# Side-chain swaps in a minibinder against a Roseomonas HEPN domain protein

A helical surface rich in alanine poses a chemical problem: small side chains give a partner little to grip. At this site on a HEPN domain-containing protein from Roseomonas, the alanines lie among larger nonpolar residues and scattered polar and charged groups. A binder has to cover the greasy surface while leaving those polar groups either paired or in water.

Target sequence: MRLVIRTLNQAILTQQRIHDEALQQAGSAQFAHVRMAFHDVAEAAMLAILHLQNRLLAASRPLSHDRRE

Starting minibinder, 81 residues: MKEIIKEAKKVLKKGEKYKFPNTKSAYNILKPLLEMAESGKLDTPGYIRMLKPNLKAAIKILIAAMEQEEISEARRKKKNS

Structure prediction before any mutation:
């Protein structure tokens, strides 16, 4: 497995854990601004996961066209 | 990105003193994001564009959680005196 694919998978797992943790904590936060800040982190993690997944798909595509890089 | 990393380190260090679950969770969210940013393993502008707002959000929440803890502790001490 390429180092870049392993790194992307590790980053996705980390962001998934962050997303889940942030949502859980937002559910228990007493102050609205703390709750909103946890939701902001969860949204940022979800957008990061989407970006990383697109990178992973590009890195995992059939390599017939990867000759130029 | 270096400025954000410097800020994240400062805030993480301050966060070590706090004990509430929300604050500890915010600490544990920021720490792995900082480690990812410092590793440089994904070295493209696309990664930096994605990671920068992610770090900013994580810094913001740790600051907010520490402020909440300070307010809660001040109220608790006032009640006890």
């Amino acid at each position: 497995m390429r180092l870049v694919i392993r790194t992307l998978n590790q980053a996705i797992l980390t962001q998934q854990r962050i997303h889940d943790e942030a949502l859980q904590q937002a559910g228990s936060a007493q102050f609205a601004h703390v709750r909103m800040a946890f939701h902001d982190v969860a949204e940022a993690a979800m957008l990061a996961i989407l970006h990383l997944q697109n990178r992973l798909l590009a890195a995992s595509r059939p390599l017939s066209h990867d000759r130029r890089e | 990105m270096k400025e954000i990393i410097k800020e994240a380190k400062k805030v993480l260090k301050k966060g070590e003193k706090y004990k509430f679950p929300n604050t500890k969770s915010a600490y544990n969210i920021l720490k792995p994001l900082l480690e990812m940013a410092e590793s440089g393993k994904l070295d493209t502008p696309g990664y930096i564009r994605m990671l920068k707002p992610n770090l900013k959000a994580a810094i913001k929440i740790l600051i907010a959680a520490m402020e909440q803890e300070e307010i809660s502790e001040a109220r608790r001490k006032k009640k006890n005196s």

Nothing here was measured: the structures and all effects on binding are a structure prediction model's presumably reasonable guesses.

In the starting model, the binder's second helix laid I29 against target I18, F38 and their neighbours, while binder N22 and S25 hydrogen-bonded to target Q25 and E21, respectively. The following loop reached target T7, L8 and R55, and the third helix ran along the target from H51 to F31.

## Variant 1: K60N

The swap K60N, in the binder's third helix, was expected to reduce affinity. The lysine had formed a salt bridge with target D40, which the shorter, neutral asparagine cannot do. The variant could not be placed reliably on the target, so blaming the lost charge is only an inference.

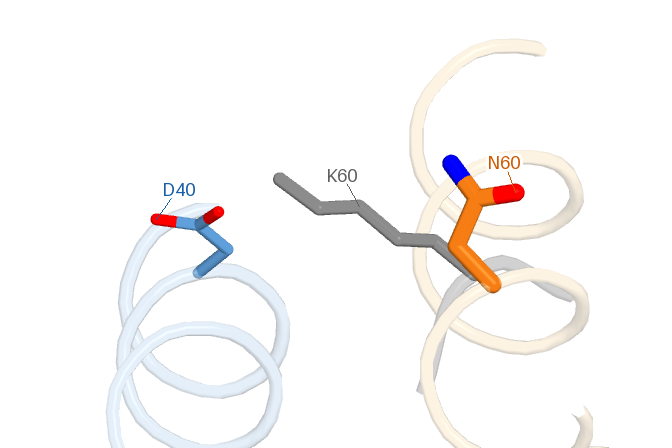
K60N near target D40, with the old side chain in gray, the new one in orange and the target's residues in blue. These views use one predicted model apiece and draw its polar contacts as dashes; only those that persist from model to model count as bonds in the text.

## Variant 2: K60H

With K60H, predicted binding was weaker than for the starting design. Histidine is mostly uncharged at neutral pH and was probably a poor substitute for lysine opposite target D40, although the modelled complex was again too uncertain to interpret. The starting design remained the best so far.

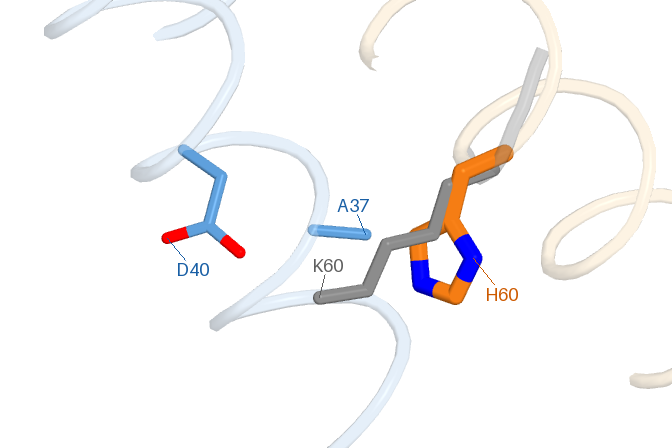
K60H beside target A37 and D40.

## Variant 3: S72L

S72L was predicted to boost binding greatly. Serine, far along the third helix, had only grazed target F31, whereas leucine rested against both Q30 and F31. Nearby, binder I71 also met that ring, binder Q68 gained a hydrogen bond to the F31 backbone, and binder I61 reached target V34.

A larger nonpolar side chain plausibly helped bury the aromatic ring and settle this end of the helix. The salt bridge from binder K60 to target D40 disappeared, yet this became the best design so far.

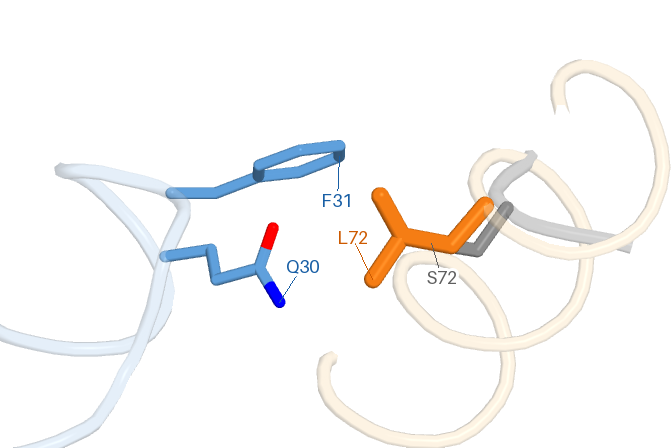
S72L with target Q30 and F31.

## Variant 4: Q68S

Adding Q68S to the L72 design was expected to give a much weaker binder. The third-helix glutamine had lain against target F31 and V34 while hydrogen-bonding to the F31 backbone. Serine still touched F31 but lost the rest. Both side chains are polar, so the likely difference was reach. Q68 was kept.

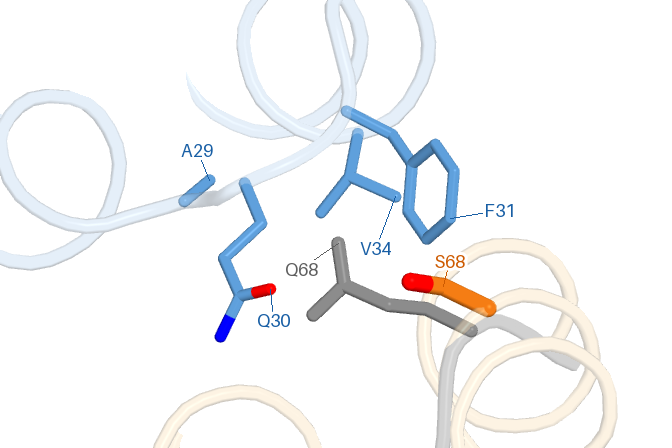
Q68S among target A29, Q30, F31 and V34.

## Variant 5: P53T

P53T was expected to enhance affinity. The proline had made no lasting contact with the target, and threonine only brushed target A44, while binder Y47 gained contact with target H51. These small changes explain little. Proline lacks the backbone NH needed for helical hydrogen bonding, so removing it may have steadied the third helix. T53 joined L72 in the best design so far.

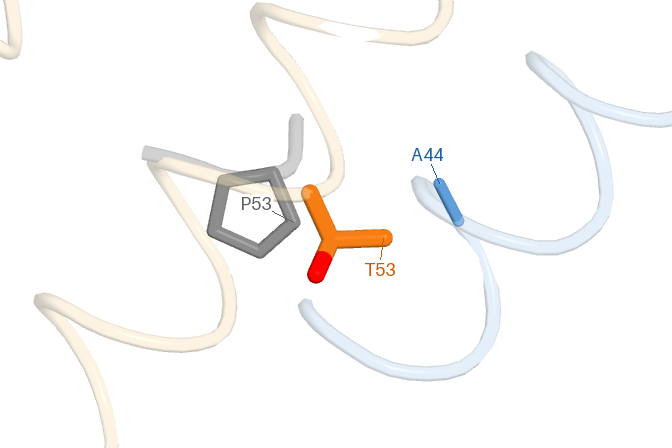
P53T next to target A44.

## Variant 6: I61F

Predicted binding was far weaker with I61F. Isoleucine, in the middle of the third helix, had fitted against a nonpolar patch formed by target V34, A37, F38 and V41. With phenylalanine, no trustworthy arrangement of the complex emerged. The rigid ring may have been too bulky for the space between the helices, and the swap was not retained.

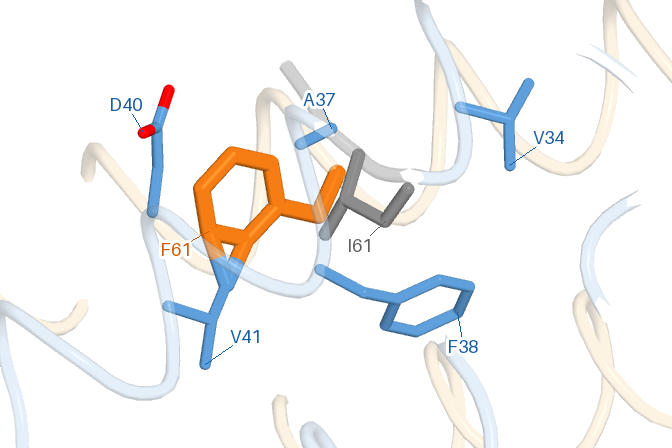
I61F with target V34, A37, F38, D40 and V41.

## Variant 7: K60T

K60T left predicted binding about the same. In the best design so far, the lysine had already lost its bridge to target D40, and threonine likewise found no stable partner. This may explain the contrast with K60N and K60H, which removed a bridge that was present, although both the replacement and the background differed. K60 stayed.

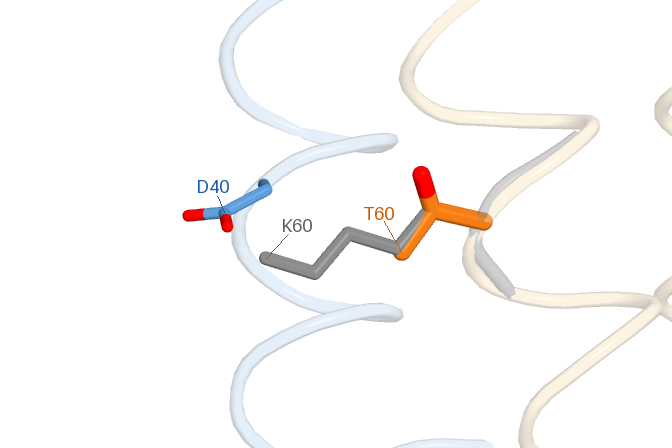
K60T opposite target D40.

## Variant 8: Y47D

The variant carrying Y47D was expected to be a stronger binder. Near the start of the third helix, tyrosine had leaned on target H51 and L52. Aspartate instead hydrogen-bonded to H51 through both backbone and side chain, and formed a salt bridge with target R55. A small acid seems well matched to this basic end of the site.

Other contacts shifted too. Binder K60 regained its bridge to target D40, and binder M50 traded target L47 for L52, while binder L42 and N54 lost packing against target L8 and A44, respectively. D47 was carried forward with T53 and L72.

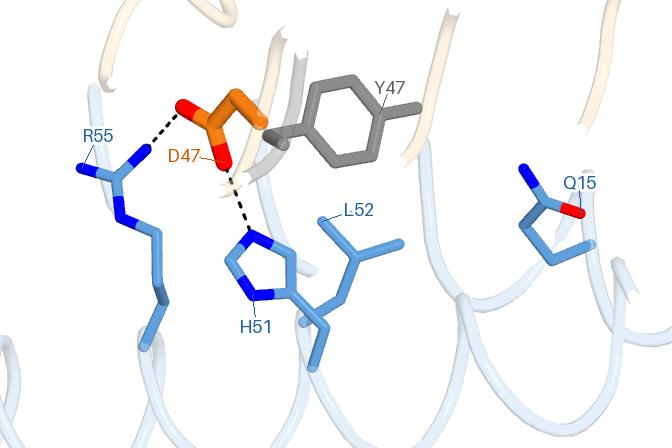
Y47D with target Q15, H51, L52 and R55.

## Variant 9: N54Q

Expected affinity was essentially unchanged by N54Q. The third-helix asparagine had hydrogen-bonded to target Q15 and to the backbone of target A44. The longer glutamine preserved the Q15 bond and exchanged the other for packing against target A44 and A48. The trade appeared even, and N54 remained.

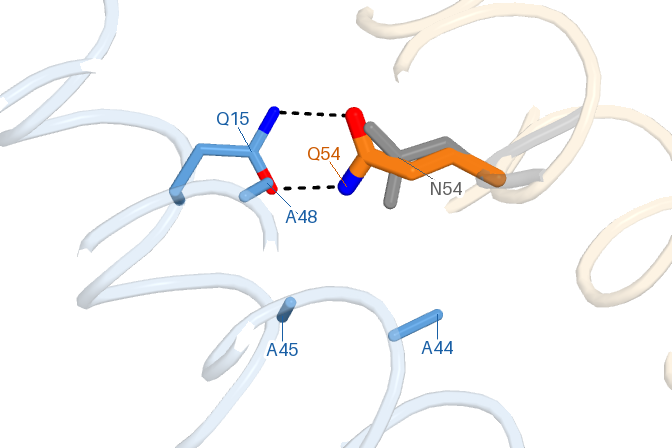
N54Q near target Q15, A44, A45 and A48.

## Variant 10: D47F

D47F was predicted to diminish binding. Phenylalanine lay against target L52 but gave up the aspartate's hydrogen bonds to target H51 and salt bridge with R55. Binder N54 also lost its bond to the target backbone, and binder K60 its bridge.

New contacts from binder P32, L42 and T44 apparently did not compensate. Both aromatic residues fared worse here than aspartate, suggesting that polar pairing mattered more than nonpolar coverage. D47 was kept.

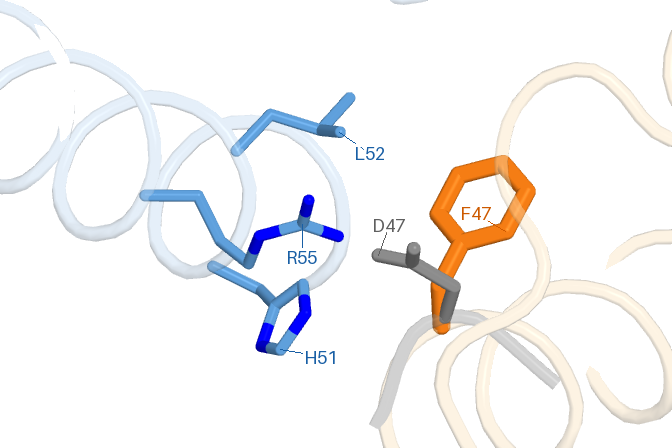
D47F beside target H51, L52 and R55.

## Variant 11: L42M

L42M made no appreciable difference to predicted binding. Leucine, in the loop between the second and third helices, had rested on target T7. The flexible methionine skimmed target T7, L8, A11 and L52 without settling firmly against any of them. The best design so far kept its leucine.

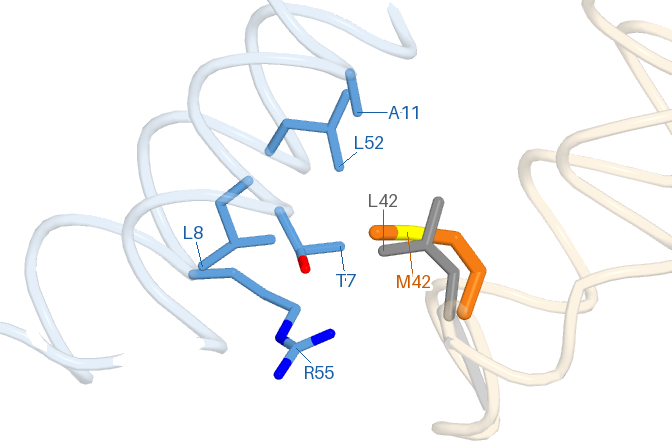
L42M with target T7, L8, A11, L52 and R55.

## Variant 12: I61V

With I61V, the design was expected to bind about as well as before. Valine, one carbon smaller, no longer reached target V34 but still met A37, F38 and V41, and binder A26 gained contact with target F38. The patch seemed to accept a little less bulk far more readily than the extra bulk of phenylalanine. I61 stayed in place.

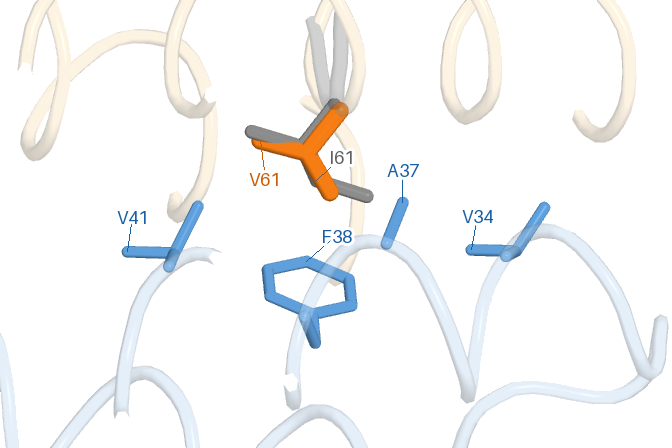
I61V facing target V34, A37, F38 and V41.

## Variant 13: I71W

Predicted affinity held steady with I71W. Tryptophan contacted target F31 from the third helix, as isoleucine had, but binder L72 lost its own contact with that ring. The larger side chain may simply have taken over surface that its neighbour already covered. The swap was not carried forward.

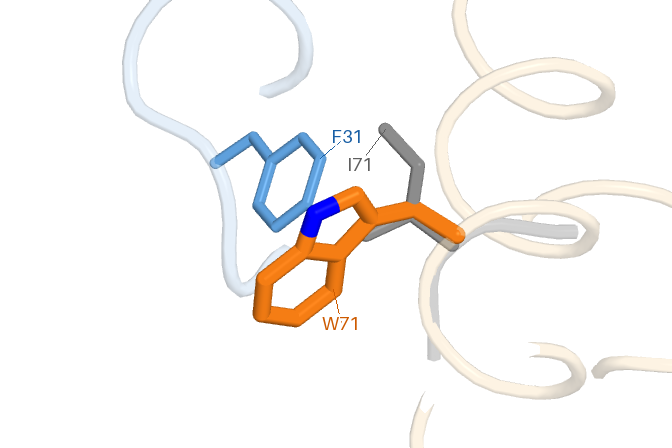
I71W next to target F31.

## Variant 14: I61A

I61A was expected neither to enhance nor to reduce affinity. Of the isoleucine's target partners, alanine retained only A37, but binder A26 now met target F38 and binder A64 met target V34. The helices may have settled closer to compensate. Together with the valine and phenylalanine variants, this suggested an upper limit on size at position 61, with no strict need for isoleucine. The best design so far was unchanged.

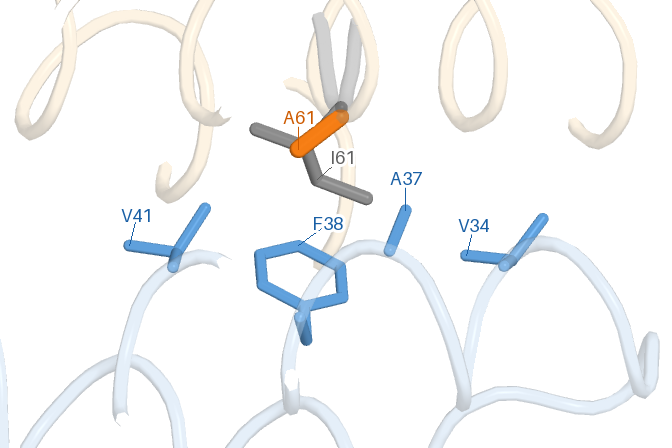
I61A with target V34, A37, F38 and V41.

## Variant 15: S25R

S25R, in the second helix, gave weaker predicted binding. Serine had hydrogen-bonded to target E21. Arginine stayed in contact with target E21 and Q25 but formed neither that bond nor a salt bridge, and binder I29 lost contact with E21. The long side chain probably could not position its charge usefully at such close range. S25 was retained.

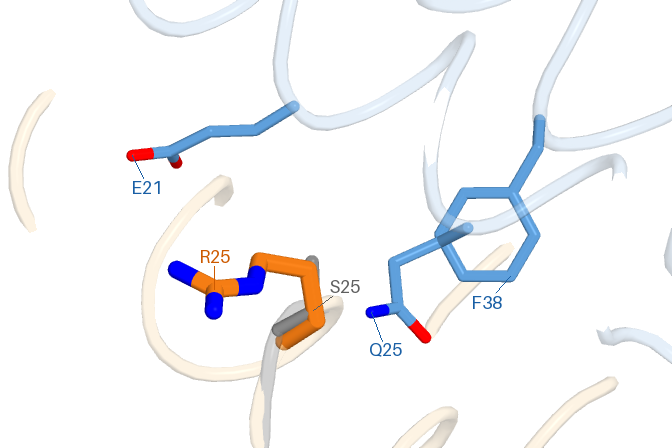
S25R near target E21, Q25 and F38.

## Variant 16: L42F

The L42F variant was predicted to bind much like the best design so far. From the loop, phenylalanine kept the contact with target T7 and added A11 and L52, and binder T53 settled against target A44. However, binder M36 lost its contacts with target A11 and T14. Gains and losses plausibly cancelled, and L42 stayed.

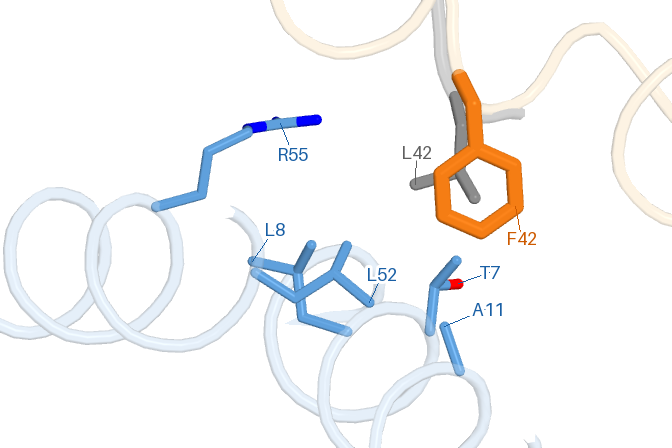
L42F among target T7, L8, A11, L52 and R55.

## The final design

The best design overall was variant 8, carrying Y47D+P53T+S72L. It was expected to be a far stronger binder than the start, and its interface was modelled with confidence.

Final sequence: MKEIIKEAKKVLKKGEKYKFPNTKSAYNILKPLLEMAESGKLDTPGDIRMLKTNLKAAIKILIAAMEQEEILEARRKKKNS

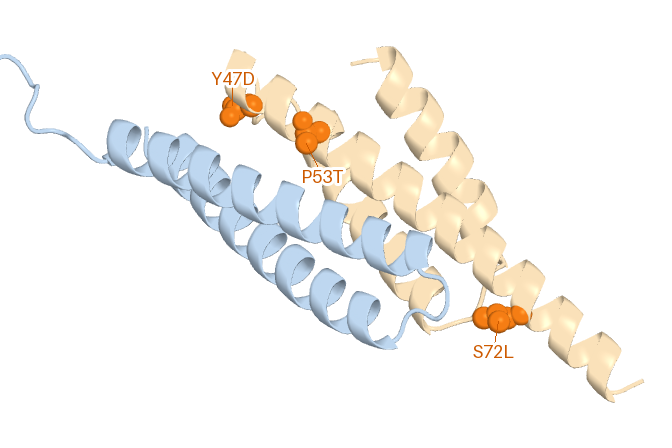
The whole final complex, with the target in pale blue, the binder in pale orange and the side chains that differ from the start as orange spheres.

## What this target wants from a binder

The predictions favored different chemistry at the two ends of the binder's third helix. Around target F31, they favored leucine at binder position 72, a nonpolar neighbour at 71, and a glutamine at 68 long enough to reach the target backbone. Beside target H51 and R55, they favored aspartate at binder position 47. Between these ends, threonine was preferred to proline at 53, perhaps for the sake of the helix itself.

The nonpolar centre was covered by binder I29, which was never varied, and by position 61, where isoleucine, valine and alanine all served. The polar contacts suited a small hydrogen-bonding residue at binder position 25 and either amide at 54. Lysine was the safer choice at 60, opposite target D40, although threonine was tolerated in a design that lacked the bridge. Loop position 42 accepted each nonpolar residue tried.

The predictions argued against an aromatic ring at binder positions 61 or 47, serine at 68, arginine at 25, and asparagine or histidine in place of a bridging K60. Extra bulk at 42 or 71 brought no predicted benefit, apparently because it displaced contacts that the binder already made.